Mutating a nanobody against a Pseudomonas HicB-like antitoxin

The target is the HicB-like antitoxin of toxin-antitoxin system domain-containing protein from Pseudomonas.

Target sequence: MHYPIIIEWGDERTAPGIEIPDIPGAVTAGATFEEAYDAAIEIVQTLLQKIRAEGLQIPLPTSVNKHRDNPEFAGRGWGMLKI

Starting nanobody, numbered sequentially along the chain: QVQLVESGGGSVQAGGSLRLSCAASGSSISTYVMAWFRQAPGKGREGVAVILPDGKTRDAVKGRFTISQDNAKNTLYLQMNSLKPEDTAMYYCAAVRKDTSSGVPLDPGSWDYWGQGTQVTVSS

Predicted complex (target, then binder):
């Protein structure tokens, strides 16, 4: 499965980070983008396993275009996270 | 191992400011990654801000809150500006041991040490 992700590149004061709109609470940060990305893979796998173990339906990926239409996400950078 | 105690919560009008403190004991906060979380009534606990080992930060409130730490005082801070009623929550200090090769999830299940929280109430 491929989840759309919001990419925050960071700067001198702010850390790189990733947010996954389709999975509530799935936000990561790291010293590098690669570390934030690896943490995002791990937390998504953990959250999906917990949801499945509870017998609940996992959040399915939606398209980037749906999220880009949300004014809250205007001007954000996008990528994909493969699970 | 590390004990965390939050303070500085209270009631404030919308648009106001508060500064939260988290006093740590038992271990130096310099050996942990530190963060603030919050939990509003009827909602899950969510990450608000994190400070990484390299000193860089990330917040979830579009720059309104600033996390900082003072290793000499063993204290973590959250400066909260432009407060809104939706910021009303119990605020928690959290810590997890440093991992120099990994990123940090703001999922509460990934954090090992917690304070008891301090209440922030923002009225219209």
């Amino acid at each position: 499965m491929h989840y759309p992700i919001i990419i925050e590149w960071g700067d001198e004061r702010t850390a790189p980070g990733i947010e996954i709109p389709d999975i509530p609470g799935a936000v990561t940060a790291g010293a590098t983008f690669e570390e934030a990305y690896d943490a995002a893979i791990e937390i998504v796998q953990t959250l999906l396993q917990k949801i499945r173990a509870e017998g609940l339906q996992i959040p399915l990926p939606t398209s980037v275009n749906k999220h880009r239409d949300n004014p809250e996400f205007a001007g954000r950078g996008w990528g994909m996270l493969k699970i | 191992q590390v004990q965390l105690v939050e303070s500085g919560g209270g009631s404030v009008q919308a648009g106001g400011s508060l500064r939260l403190s988290c006093a740590a004991s038992g271990s130096s906060i310099s050996t942990y990654v530190m963060a603030w979380f919050r939990q509003a009534p009827g909602k899950g606990r969510e990450g608000v801000a994190v400070i990484l080992p390299d000193g860089k930060t990330r917040d979830a409130v579009k720059g309104r809150f600033t996390i900082s730490q003072d290793n000499a005082k063993n204290t973590l801070y959250l400066q909260m500006n432009s407060l809104k009623p939706e910021d009303t929550a119990m605020y928690y200090c959290a810590a997890v041991r440093k991992d120099t090769s990994s990123g940090v999830p703001l999922d509460p299940g990934s954090w090992d040490y917690w304070g008891q929280g301090t209440q922030v109430t923002v009225s219209s």

All structures and changes in binding described here are computational predictions, and none has been confirmed by measurement.

1. True or false: R58->Y, S101->T and S102->K together would boost the binder's predicted affinity. True, it goes up, and this variant becomes the parent sequence, on which further mutations are made. In CDR2, R58 lies against the target's strand residues E8, G17 and A29 and hydrogen-bonds to the backbone of A15. Tyrosine trades that bond for one to target E19 and extends the packing to V27, while binder K62 gains a salt bridge to target E8. Both CDR3 positions only graze target E35, before and after. This points to the tyrosine, though the mutations are not separated.

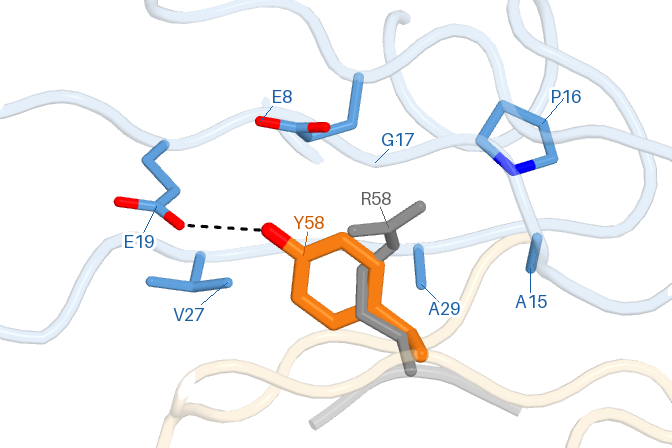
R58->Y near target E8, G17, E19, V27 and A29, with the old side chain in gray, the new one in orange and target residues in blue. The close-ups each come from a single predicted structure, whose polar contacts are dashed; some don't hold up in repeat predictions, and the text doesn't count them.

2. Would you expect K56->L, G103->S and D107->A to loosen the binder's hold? Yes, the modelled hold loosens greatly. In CDR2, leucine still rests on the target's R13 to A15 loop, but lacks lysine's hydrogen bond to the D11 backbone and its contact with E12. In CDR3, S103 settles against target E35, while A107 gives up the helix residue I43. Either loss could contribute.

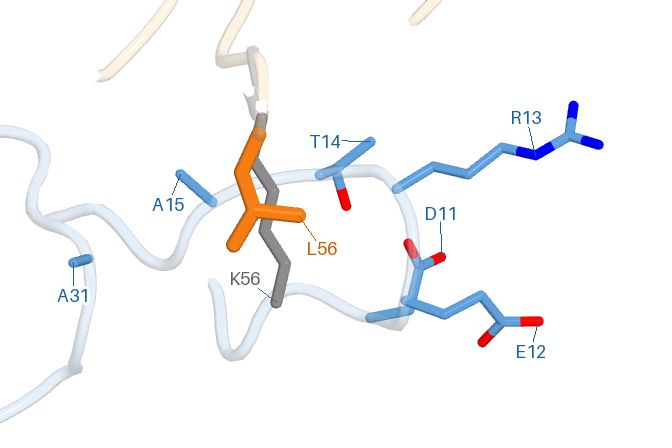
K56->L beside the target loop from D11 to A15.

3. Evaluate D54->N: better binder, worse binder, or equivalent? Roughly equivalent in the prediction, so the parent sequence stays. This CDR2 aspartate only brushes target A31. Asparagine, whose amide can donate a hydrogen bond, packs against A31 and bonds to its backbone, yet the added contact brings no clear benefit here.

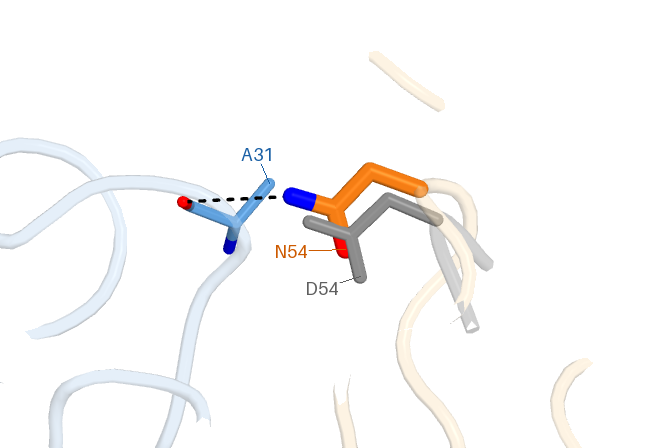
D54->N beside target A31.

4. True or false: Y58->R with S110->G would raise predicted affinity. False; it goes down. Arginine regains its bond to the target's A15 backbone but loses G17, V27 and E19, and the salt bridge from binder K62 to target E8 disappears. In CDR3, glycine removes only a faint touch on target I43. The loss of tyrosine therefore seems the likelier cause.

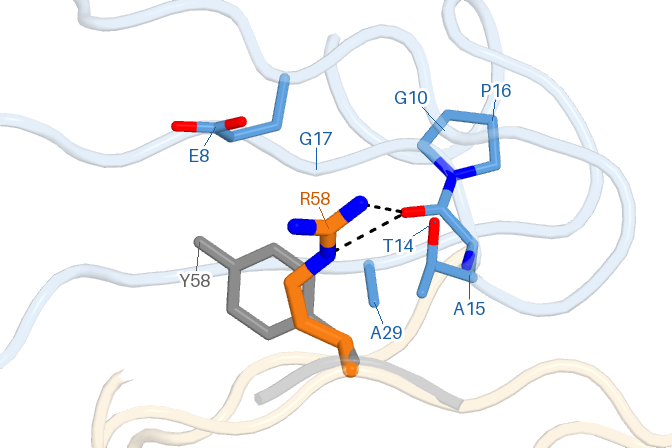
Y58->R near target E8, A15, G17 and A29.

5. Would you expect Y58->V with D107->F to weaken the grip? Yes, the computed grip is far weaker. Of tyrosine's target partners, the short valine reaches only A29. Phenylalanine at 107 lies against target I43, as aspartate does, so the visible damage is at 58, where hydrophobicity without reach appears insufficient.

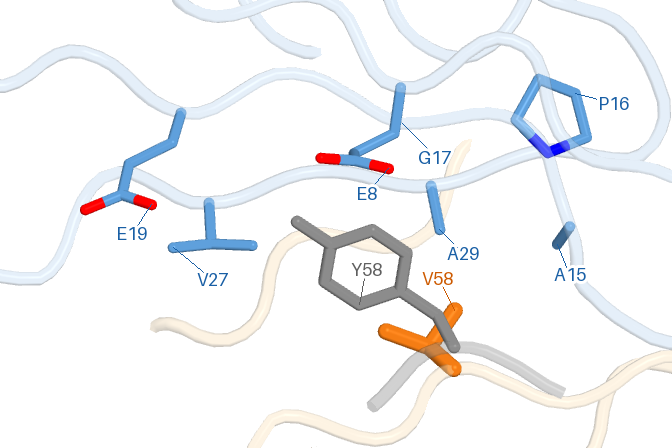
Y58->V near target E8, G17, E19, V27 and A29.

6. Is Y58->S alone better, worse, or equivalent? Much worse, by prediction. No reliable bound arrangement emerges, so serine's contacts cannot be described. It keeps a hydroxyl but lacks the ring that spans target E8, G17, V27 and A29, suggesting that this broad contact anchors the binder.

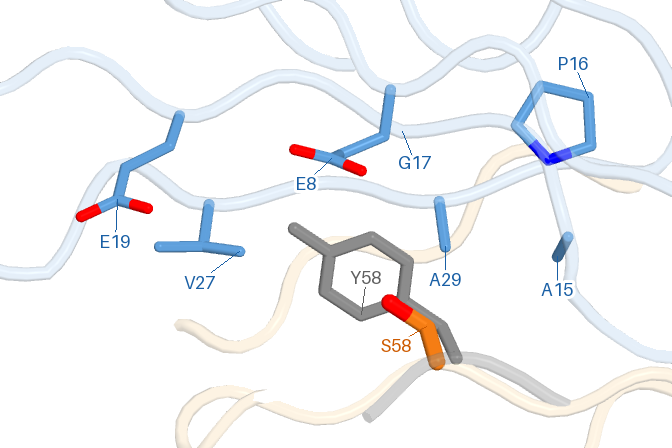
Y58->S with target E8, G17, E19, V27 and A29.

7. True or false: V96->I with D107->Y would boost predicted affinity. True, it rises, and both CDR3 mutations enter the parent sequence. Position 96 makes no lasting target contact with either side chain. At 107, tyrosine keeps target I43 and adds L47 on the same helix. An aromatic ring plausibly suits these greasy residues better than a carboxylate does, although an indirect effect of I96 remains possible.

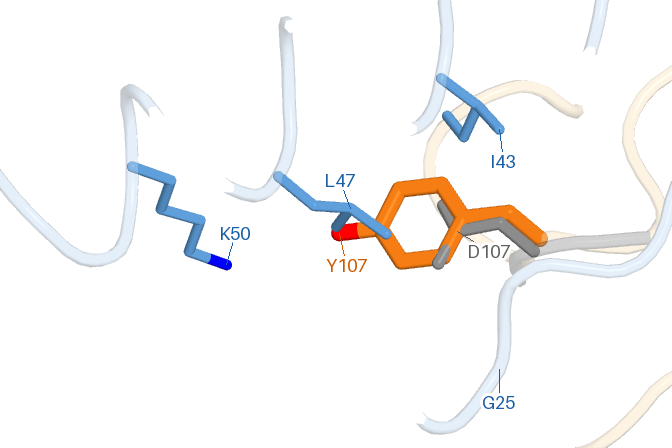
D107->Y near target G25, I43, L47 and K50.

8. Would you expect Y58->N, G103->N and Y107->K to loosen the hold? Yes, the predicted hold is far looser, and the binder cannot be placed with confidence. The variant removes the rings covering both the target's strands and its I43 and L47 patch. It also adds bulk where binder G103 skims target A29, G30, E35 and A39. No single mutation can be blamed.

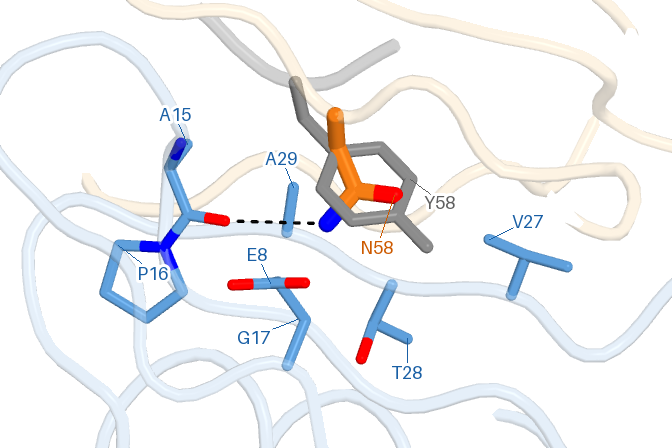
Y58->N with target E8, G17, V27 and A29.

9. Evaluate L106->V with Y107->K: better, worse, or equivalent? A much worse binder is predicted, again without a trustworthy model of the complex. In the parent sequence, L106 pairs its backbone with target V27 and packs against it. Valine is shorter and branches closer to the backbone, while lysine brings a charge to the position facing target I43 and L47. Either could unsettle CDR3.

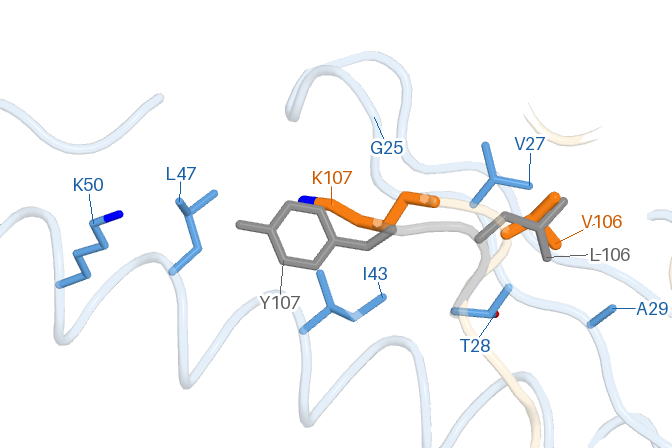
L106->V and Y107->K with target V27, I43 and L47.

10. True or false: Y58->K with V104->A would improve predicted affinity. False; it falls sharply. Lysine forms salt bridges to target E8 and E19 and still lies along G17, V27 and A29. In CDR3, A104 keeps the backbone bond to target A29 and packs against it. Binder L52 loses target A15, but the contacts hardly explain so large a drop. New salt bridges evidently do not guarantee a gain.

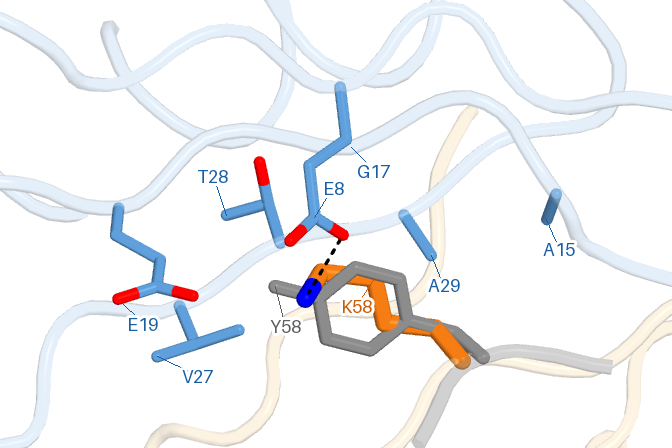
Y58->K near target E8, G17, E19, V27 and A29.

11. Would you expect T100->N with P105->F to slacken the grip? Yes, considerably, in the model. In CDR3, asparagine loses a glancing contact with target E35, which binder K102 now rests against. Phenylalanine keeps proline's partner, target I43, and adds T28, A39 and E42, while binder K56 loses target E12. The extra bulk or the loss of proline's rigidity may disturb the fit, though the two mutations are not tested apart.

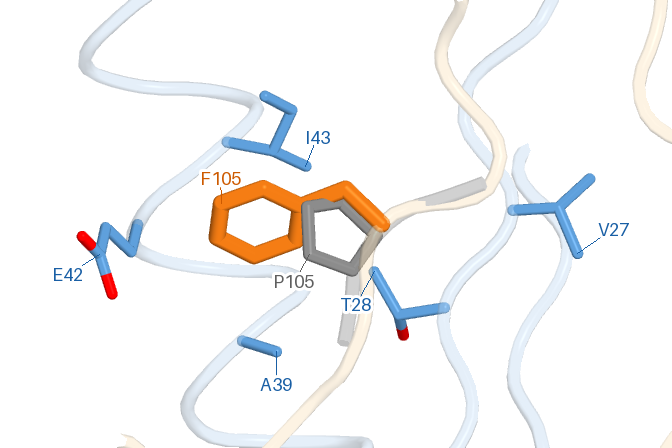
P105->F near target T28, A39, E42 and I43.

12. Is V50->W with Y107->E better, worse, or equivalent? Far worse, as computed. Tryptophan in CDR2 loses valine's light touch on target A29 and finds no stable partner. Glutamate leaves target I43 and L47 for G25, consistent with a charge suiting that patch poorly. Binder L52 also loses target G30, while binder L106 picks up A29, so the changes extend beyond the mutated sites.

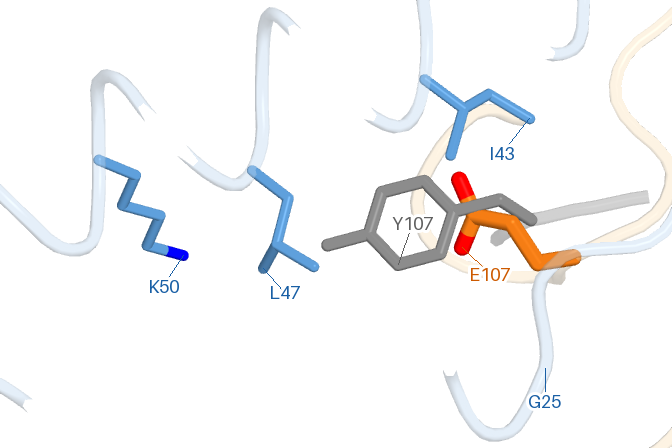
Y107->E near target G25, I43, L47 and K50.

13. True or false: L106->I would raise predicted affinity. False; it declines. Isoleucine retains both the backbone bond and the packing with target V27, and even adds T28, so lost contacts are not the explanation. Like valine, it branches next to the backbone, which may fit this stretch of CDR3 less well than leucine.

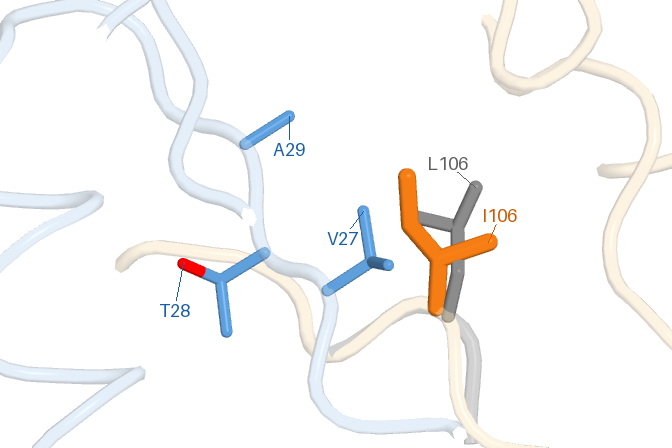
L106->I beside target V27, T28 and A29.

14. Would you expect P105->G to loosen the hold? Yes, the modelled hold loosens. Proline sits against target I43, whereas glycine only skims V27, T28 and I43. Glycine also adds flexibility between binder V104 and L106, whose backbones pair with the target strand. Taken with the phenylalanine variant, this suggests a need for a compact, rigid residue.

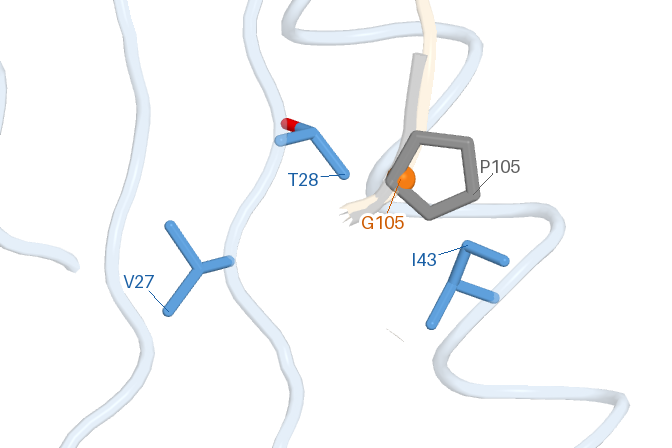
P105->G near target V27, T28 and I43.

15. Evaluate D54->N on the current parent sequence: better, worse, or equivalent? Better, in this prediction, and the mutation is kept. Aspartate already packs against target A31 here. Asparagine adds a hydrogen bond to its backbone, and binder L52 now reaches A31 too. The same bond brings no clear gain in variant 3, before I96 and Y107 are present, so the benefit may depend on the surrounding sequence.

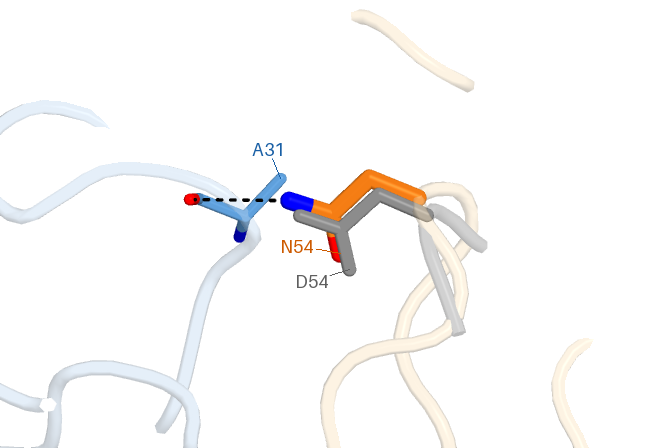
D54->N next to target A31.

16. True or false: Y58->H would boost predicted affinity. False; it drops, and the parent sequence stands. The smaller, more polar ring keeps target E8, G17 and A29 but misses V27. Binder L52 also loses its contact with target A31, and binder N54 its hydrogen bond there. Tyrosine's larger ring may help seat CDR2 as a whole.

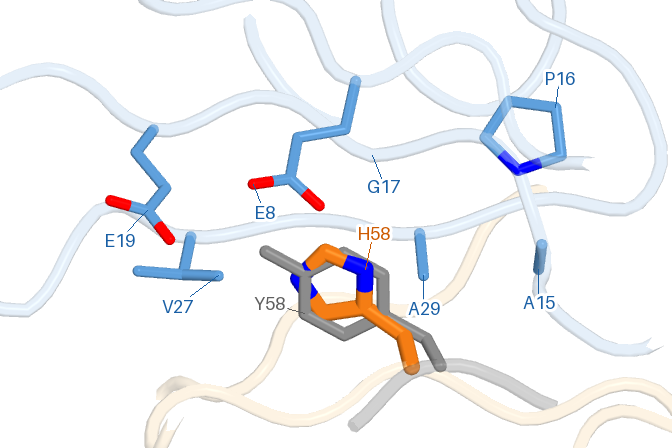
Y58->H near target E8, G17, V27 and A29.

The best design overall is variant 15, carrying D54->N, R58->Y, V96->I, S101->T, S102->K and D107->Y. It is predicted to bind far better than the starting nanobody, with a confidently modelled interface.

Final sequence: QVQLVESGGGSVQAGGSLRLSCAASGSSISTYVMAWFRQAPGKGREGVAVILPNGKTYDAVKGRFTISQDNAKNTLYLQMNSLKPEDTAMYYCAAIRKDTTKGVPLYPGSWDYWGQGTQVTVSS

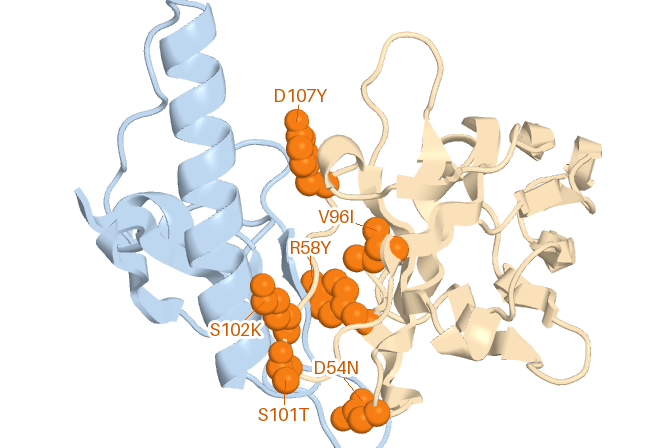
The final complex, with the target in pale blue, the binder in pale orange and side chains that differ from the start as orange spheres.

Against this target, the predictions favor tyrosine at two binder positions: 58, across target E8, G17, V27 and A29, and 107, on the hydrophobic helix residues I43 and L47. In CDR2 they favor keeping K56 and T57 bonded to the backbone of the target's D11 to A15 loop, with L52 and, in this background, the N54 amide against target A31. Framework K62 supplies a salt bridge to target E8. In CDR3, the backbones of V104 and L106 pair with target A29 and V27, with leucine preferred at 106 and a compact proline at 105 against target I43.

The predictions argue against small residues at 58, branching near the backbone at 106, and glycine at 105. Variants with a charge at 58 or 107, or a bulky ring at 50 or 105, also fare worse, though always alongside other mutations. Extra contacts alone are a poor guide to a predicted gain.